Engineer: The target is holo-[acyl-carrier-protein] synthase from Actinomycetes.

Target sequence: MLPPSLRPLRERGAGRSSPDGPAPPPLWVRTGMDLAEVSRVEELMTSQPELRERVFTARELAYCYRRKHIGEHLAGRWAAKEAVLKTLGTGMGPHMEWTDIEVVNDRAGRPRVRLYGEVEAVAKALGMHYIDLSLSHSGGLAVAHAVMVCLPTAPHPQAAPTTPTTEGEQGHEA

Starting minibinder sequence: SLEKLKEKARFALLVARLSGGGLSFDENDIKLTDTKIDGEDVTFTYSFPEANIIVTVFKDGSVDVKRIDK

Folding the sequences together gives this model.
């Protein structure tokens, strides 16, 4: 039997032992995932070159077209843009551009996402604190998974004041 | 103008082809078969051998794309 000094401290109410301390703010997660066919993306970008600049930023194109497997990198970025939109739950809204979602590799080569314009504005209104991304490809498919970590935000000005949904905490706006 | 809305709809159609498990079509086979104006919204129907693709351009500038199998 372990001596008491070696037992886990969880049994002694570690953490919020103060009865009057503020509770930590709630956080929640929004996710999105998408698959893209590598050959489809590569074919379309070849046959419709004007589509390149309307979907991808100059930085994204410069990165992708320097890679050995151009189609895989383009398809991964496309899947990432769709995955990010799914975290918003809105689809392409008014004044959103595909270039408002940009994938940039950091110095370690890890893909990171940047948001601009209306996409950024909507994400912030949803309480976005952080968004991250993972990409993979295999078997002619590219997959992207986006995770948005949200925190409570001040009431949005255009969201008219509403009475919170009643006693059940159900449907209350975050 | 209607021509700007058609351009927007065609772009949305081409972008829809990028989705995984999405449409397979040749851009030379794009056939606009119907245009419907419903109030301030405009709906374009593109016909393909196995499906119709319905593109709606809303007043606020948002776009919806649906596939309806034949």
């Amino acid at each position: 039997m372990l001596p008491p000094s070696l037992r886990p401290l969880r049994e002694r109410g570690a953490g919020r032992s103060s009865p009057d301390g503020p509770a930590p703010p709630p956080l929640w997660v929004r996710t999105g995932m998408d698959l893209a066919e590598v050959s489809r993306v590569e074919e379309l970008m070849t046959s419709q070159p004007e589509l390149r600049e309307r979907v991808f930023t100059a930085r994204e194109l410069a990165y992708c077209y320097r890679r050995k497997h151009i189609g895989e990198h383009l398809a991964g970025r496309w899947a990432a843009k769709e995955a990010v939109l799914k975290t918003l739950g809105t689809g392409m809204g008014p004044h959103m551009e595909w270039t408002d979602i940009e994938v940039v590799n950091d110095r370690a080569g890890r893909p990171r996402v940047r948001l601009y314009g209306e996409v950024e504005a909507v994400a912030k209104a949803l309480g976005m604190h952080y968004i991250d991304l993972s990409l993979s490809h295999s078997g002619g498919l590219a997959v992207a998974h986006a995770v948005m970590v949200c925190l409570p935000t001040a009431p949005h000005p255009q969201a008219a004041p509403t009475t919170p949904t009643t006693e059940g905490e159900q449907g209350h706006e975050a | 103008s209607l021509e700007k809305l058609k351009e927007k709809a065609r772009f949305a159609l081409l972008v829809a082809r990028l989705s995984g498990g999405g449409l397979s079509f040749d851009e030379n086979d794009i056939k606009l078969t119907d245009t419907k104006i419903d109030g301030e919204d405009v709906t374009f129907t593109y016909s393909f051998p196995e499906a119709n693709i319905i593109v709606t351009v809303f007043k606020d500038g948002s776009v919806d794309v649906k596939r309806i199998d034949k």

Analyst: Every structure and binding outcome discussed here is a computed prediction, not a measurement.

Engineer: What does L18Y, in the binder's first helix, do?

Analyst: The mutant is predicted to bind far more weakly. In the parent, the best design so far, L18 nestles against the target's V41, L44 and W78 and makes a backbone hydrogen bond with W78. With tyrosine, the binder has no reliable placement. A bulky ring with a polar tip probably fits this hydrophobic pocket poorly.

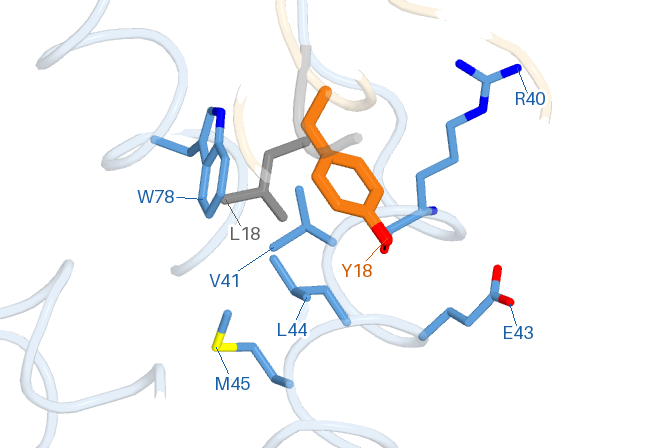
L18Y near target R40, V41, L44 and W78, with the old side chain gray, the new one orange and target residues blue. Here and below, any dashes link polar atoms that lie close in one sampled model; the text follows the consensus of the predictions, so the two can differ.

Engineer: And R10E, in the same helix?

Analyst: Predicted binding is weaker. R10 only grazes the target's Q48, and glutamate keeps no consistent contact. Elsewhere, binder R17, L23 and F25 gain contacts with target R40, while hydrogen bonds from binder S24 to R40 and from binder L18 to W78 disappear. Reversing the charge near the target's E50 may be unfavorable.

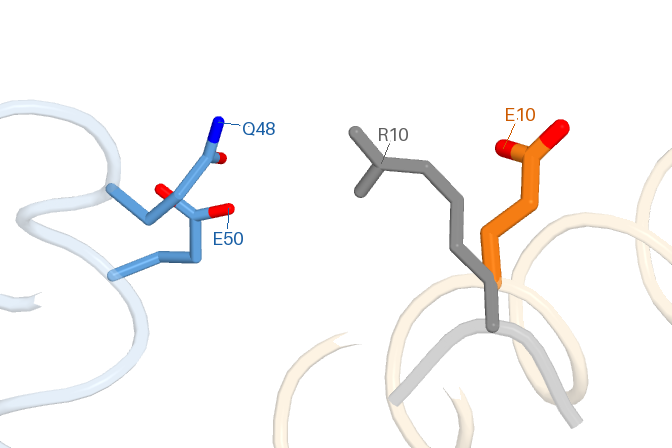
R10E with target Q48 and E50.

Engineer: What about an aromatic there, R10Y?

Analyst: It too is predicted to bind more weakly, and its position on the target becomes uncertain. Losing a light touch on Q48 hardly explains that, so arginine may supply something beyond direct contact.

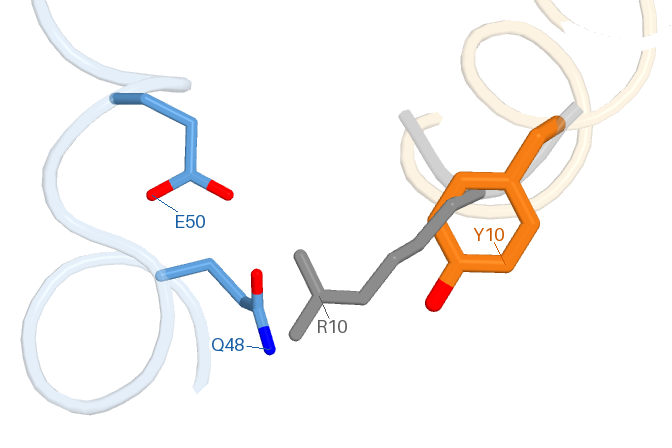
R10Y beside target Q48 and E50.

Engineer: How does L18V compare with the parent?

Analyst: This mutant is expected to bind more weakly. Valine still meets the target's V41, L44 and W78, but the binder shifts, losing the backbone hydrogen bond to W78 and gaining one between its R17 and target R40. The shorter side chain probably fills the pocket less well.

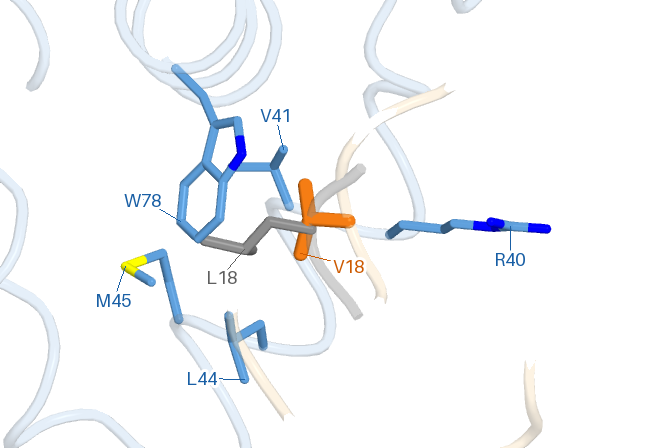
L18V among target R40, V41, L44, M45 and W78.

Engineer: And a larger hydrophobic residue, L18F?

Analyst: The prediction is for far weaker binding, with no dependable arrangement replacing leucine's contacts with target V41, L44 and W78. Phenylalanine lacks tyrosine's hydroxyl, so the ring itself looks like a poor fit.

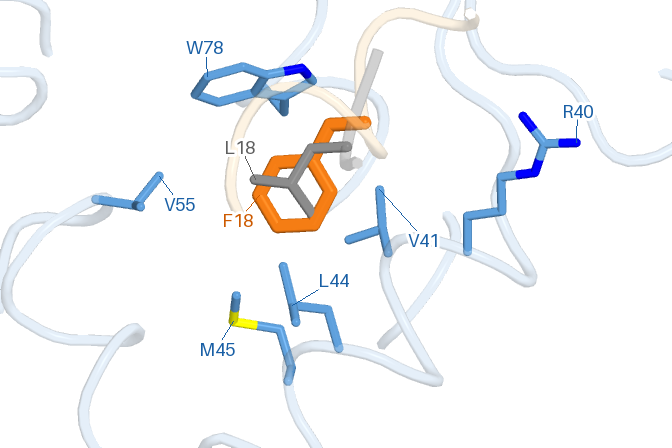
L18F with target V41, L44, M45, V55 and W78.

Engineer: L18I keeps the size. How does it fare?

Analyst: It is predicted to bind more weakly, and the binder again finds no trustworthy position. Isoleucine, like valine, branches right next to the backbone, whereas leucine branches one carbon farther out. That suggests the pocket selects for shape as well as volume.

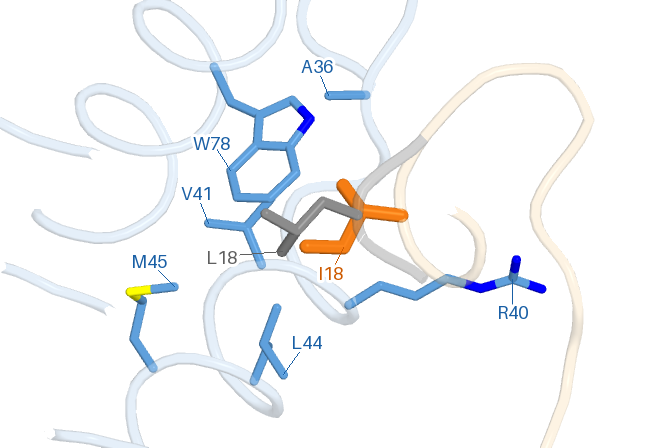
L18I with target R40, V41, L44, M45 and W78.

Engineer: What happens with R10Q?

Analyst: Modelled binding weakens. Glutamine is polar and can form hydrogen bonds, yet it holds no steady contact where arginine brushed target Q48. All three replacements here remove a long, positively charged side chain, which may be the common cost near the target's acidic E50.

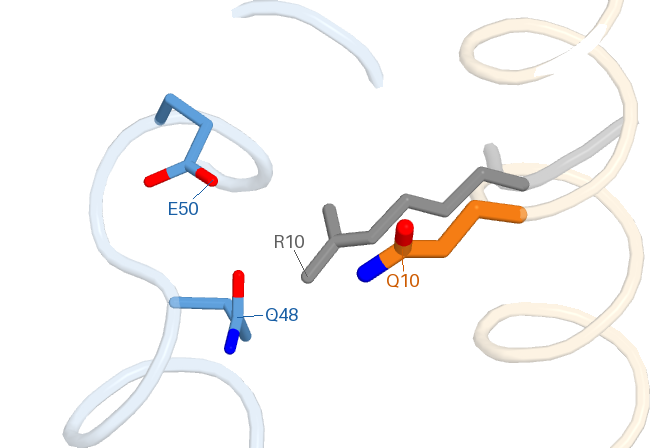
R10Q alongside target Q48 and E50.

Engineer: What about G20V, in the loop after the helix?

Analyst: Predicted binding is about the same, so the parent stays. Glycine scarcely reaches target L35, while valine rests against L35 and E37 and makes a backbone-to-backbone hydrogen bond with L35. Binder R17 and L18 gain contacts too. However, binder V15 leaves target W98, and the hydrogen bonds from L18 to target W78 and from S19 to target E82 are lost. The gains and losses appear to cancel.

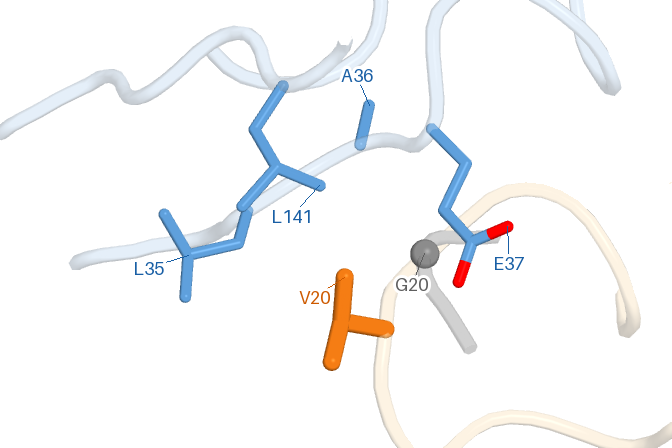
G20V with target L35, A36, E37 and L141.

Engineer: And S24D, farther along that loop?

Analyst: This mutant is predicted to bind more tightly and becomes the parent. Serine's hydrogen bond with the target's R40 turns into a salt bridge, plausibly because aspartate adds charge attraction while remaining short. Binder R10 also gains a hydrogen bond to target Q48, and binder E27 settles against target L44.

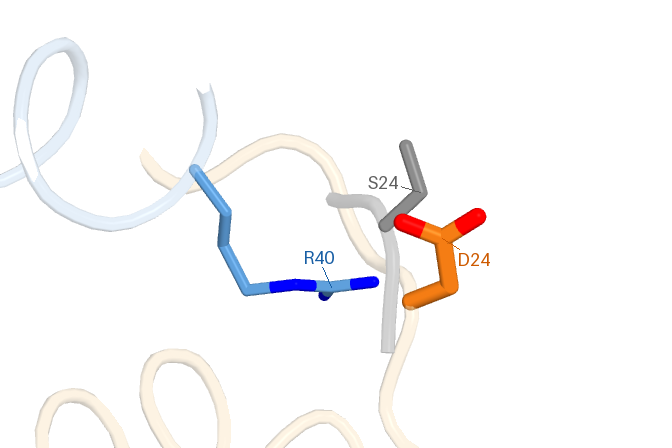
S24D and target R40.

Engineer: With D24 in place, what does L18N do?

Analyst: Binding is expected to be far weaker. In this parent, L18 lies against the target's V41, L44, M45 and W78, and with asparagine no convincing complex emerges. Asparagine branches where leucine does, but burying its polar amide among these side chains would probably cost hydrogen bonds to water with little in return.

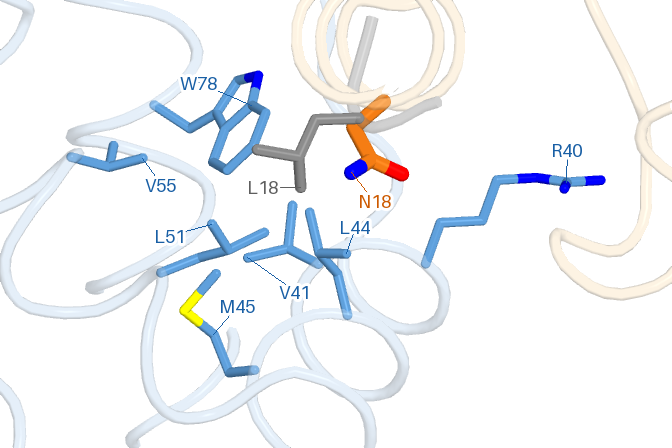
L18N among target V41, L44, M45, L51, V55 and W78.

Engineer: How about D60M, in a loop near the binder's C-terminus?

Analyst: It is predicted to bind more weakly. Aspartate skims the target's P94 and H95, and methionine skims only P94, so the added hydrophobic surface finds little to cover. Such faint contacts don't really explain the decline.

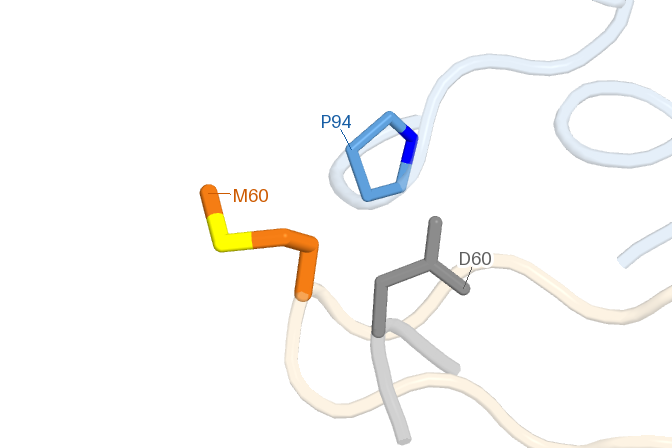
D60M next to target P94.

Engineer: What does L18F do on the D24 parent?

Analyst: Far weaker binding is predicted, as before. Leucine's fit against target V41, L44, M45 and W78 gives way to an uncertain placement. The salt bridge available in the loop apparently cannot compensate for a ring in this pocket.

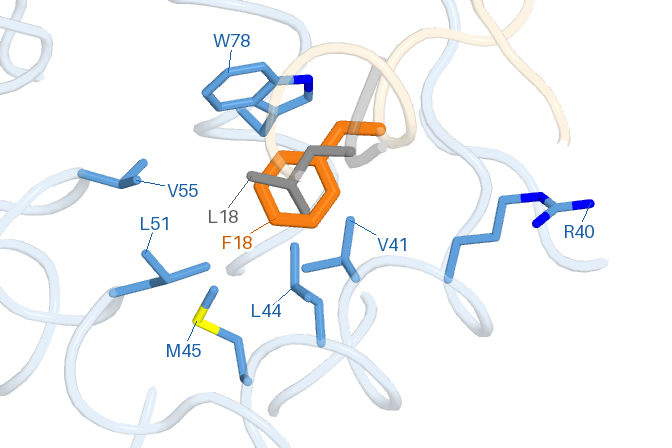
L18F surrounded by target V41, L44, M45, L51, V55 and W78.

Engineer: And L18I on that same parent?

Analyst: The mutant is predicted to bind far more weakly, a larger drop than this edit showed against the starting design. No reliable structure shows where isoleucine would sit. Smaller, larger, polar and differently branched residues all fall short, which points to a pocket closely matched to leucine.

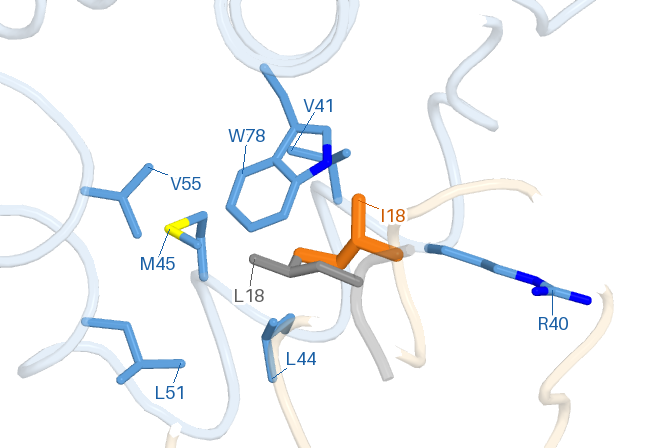
L18I surrounded by target V41, L44, M45, L51, V55 and W78.

Engineer: What comes of E7D, earlier in the binder's helix?

Analyst: Predicted binding tightens, and this becomes the parent, carrying D7 and D24. Glutamate makes only glancing contact with the target's R54, whereas aspartate forms a salt bridge with it. The charge is unchanged, so the gain probably comes from geometry, with the shorter, less flexible side chain holding its carboxylate where the arginine can meet it.

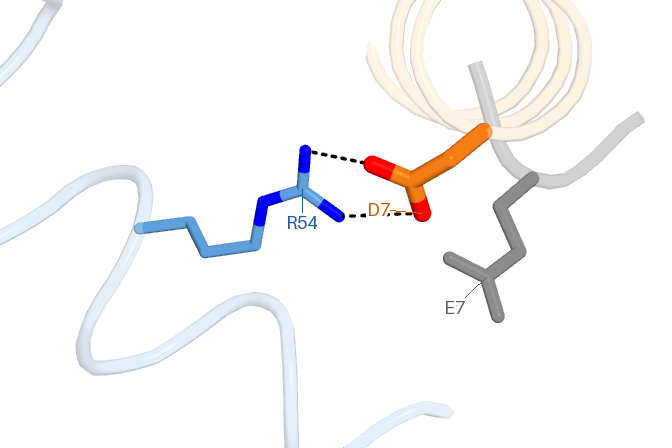
E7D and target R54.

Engineer: And S19Y, at the end of that helix?

Analyst: That mutant is expected to bind far more weakly. S19 hydrogen-bonds to the target's E82, and with tyrosine the binder's placement is unreliable. Both residues have a hydroxyl, but tyrosine carries it on a large ring, for which there may be no room near target W78 and E82.

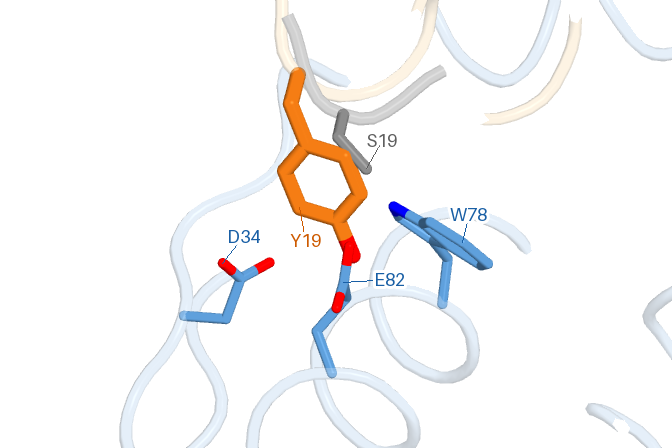
S19Y laid onto the parent's pose, with target D34, W78 and E82.

Engineer: How does R17F fare?

Analyst: It is predicted to bind more tightly, so F17 joins D7 and D24 in the parent. R17 lies against target L44 and makes a backbone hydrogen bond with target R40, but it also puts a positive charge close to that arginine. Phenylalanine keeps both contacts and presumably relieves the repulsion. Binder E27 also gains a backbone hydrogen bond to target Q48, though it now sits near the like-charged target E43.

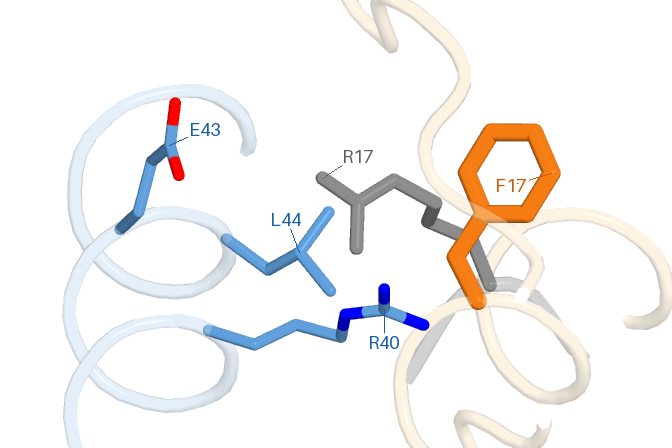
R17F with target R40, E43 and L44.

Engineer: What about N28V, in the binder's loop?

Analyst: Modelled binding is weaker. N28 hydrogen-bonds to the target's Q48, which valine's side chain cannot do, and valine only brushes S47 and Q48. The neighboring binder E27 loses its contact with target L44 and its hydrogen bond to target S47, although it also escapes the charge of E43. Asparagine seems to help hold this stretch of loop against the target.

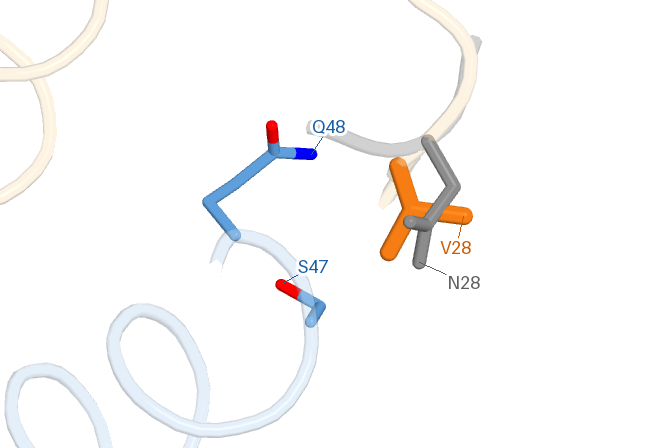
N28V with target S47 and Q48.

Engineer: And F17S?

Analyst: The mutant is predicted to bind more weakly than the parent. Serine hydrogen-bonds to target R40 but gives up phenylalanine's contact with target L44. Binder L14 and L18 pick up target L44 and R40 while losing Q48 and M45, and the salt bridge from binder D24 to R40 disappears. Serine is uncharged too, so phenylalanine's advantage probably includes enough bulk to cover L44.

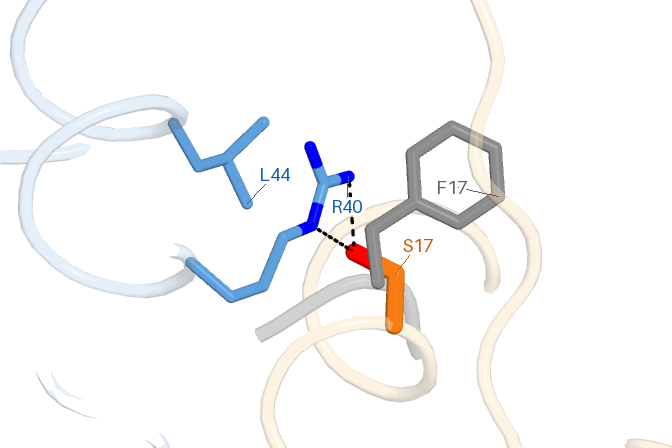
F17S with target R40 and L44.

Engineer: Which design is best overall?

Analyst: The one combining S24D, E7D and R17F. It is predicted to bind far more tightly than the starting design, and its modelled interface is confident.

Final sequence: SLEKLKDKARFALLVAFLSGGGLDFDENDIKLTDTKIDGEDVTFTYSFPEANIIVTVFKDGSVDVKRIDK

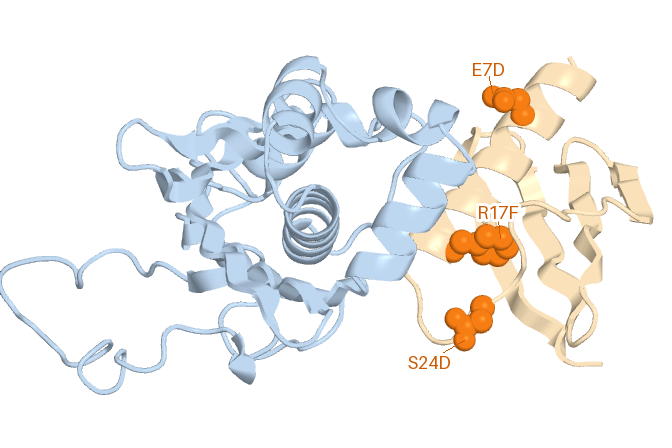
The whole final complex, with the target pale blue, the binder pale orange and the side chains that differ from the start as orange spheres.

Engineer: So what does this target want from a binder?

Analyst: The predictions favor a helix with a hydrophobic face, in which binder F11, L14, V15 and L18 cover the target's V41, L44, M45, L51, V55, W78 and W98. Of these binder positions only 18 is varied, and it favors leucine over every alternative tried. Beside it, position 17 favors a large, uncharged side chain that covers target L44 without placing positive charge next to R40.

Around that core, the predictions favor aspartates at binder positions 7 and 24, pairing with target R54 and R40. They also favor keeping binder R10 and N28 for hydrogen bonds to target Q48, and the small S19 for its bond to target E82.

They argue against aromatic, polar or beta-branched residues at binder position 18, a bulky ring at 19, and giving up the arginine at 10. Hydrophobic replacements in the binder's loops, at 20, 28 and 60, bring no predicted gain, even where they add contacts.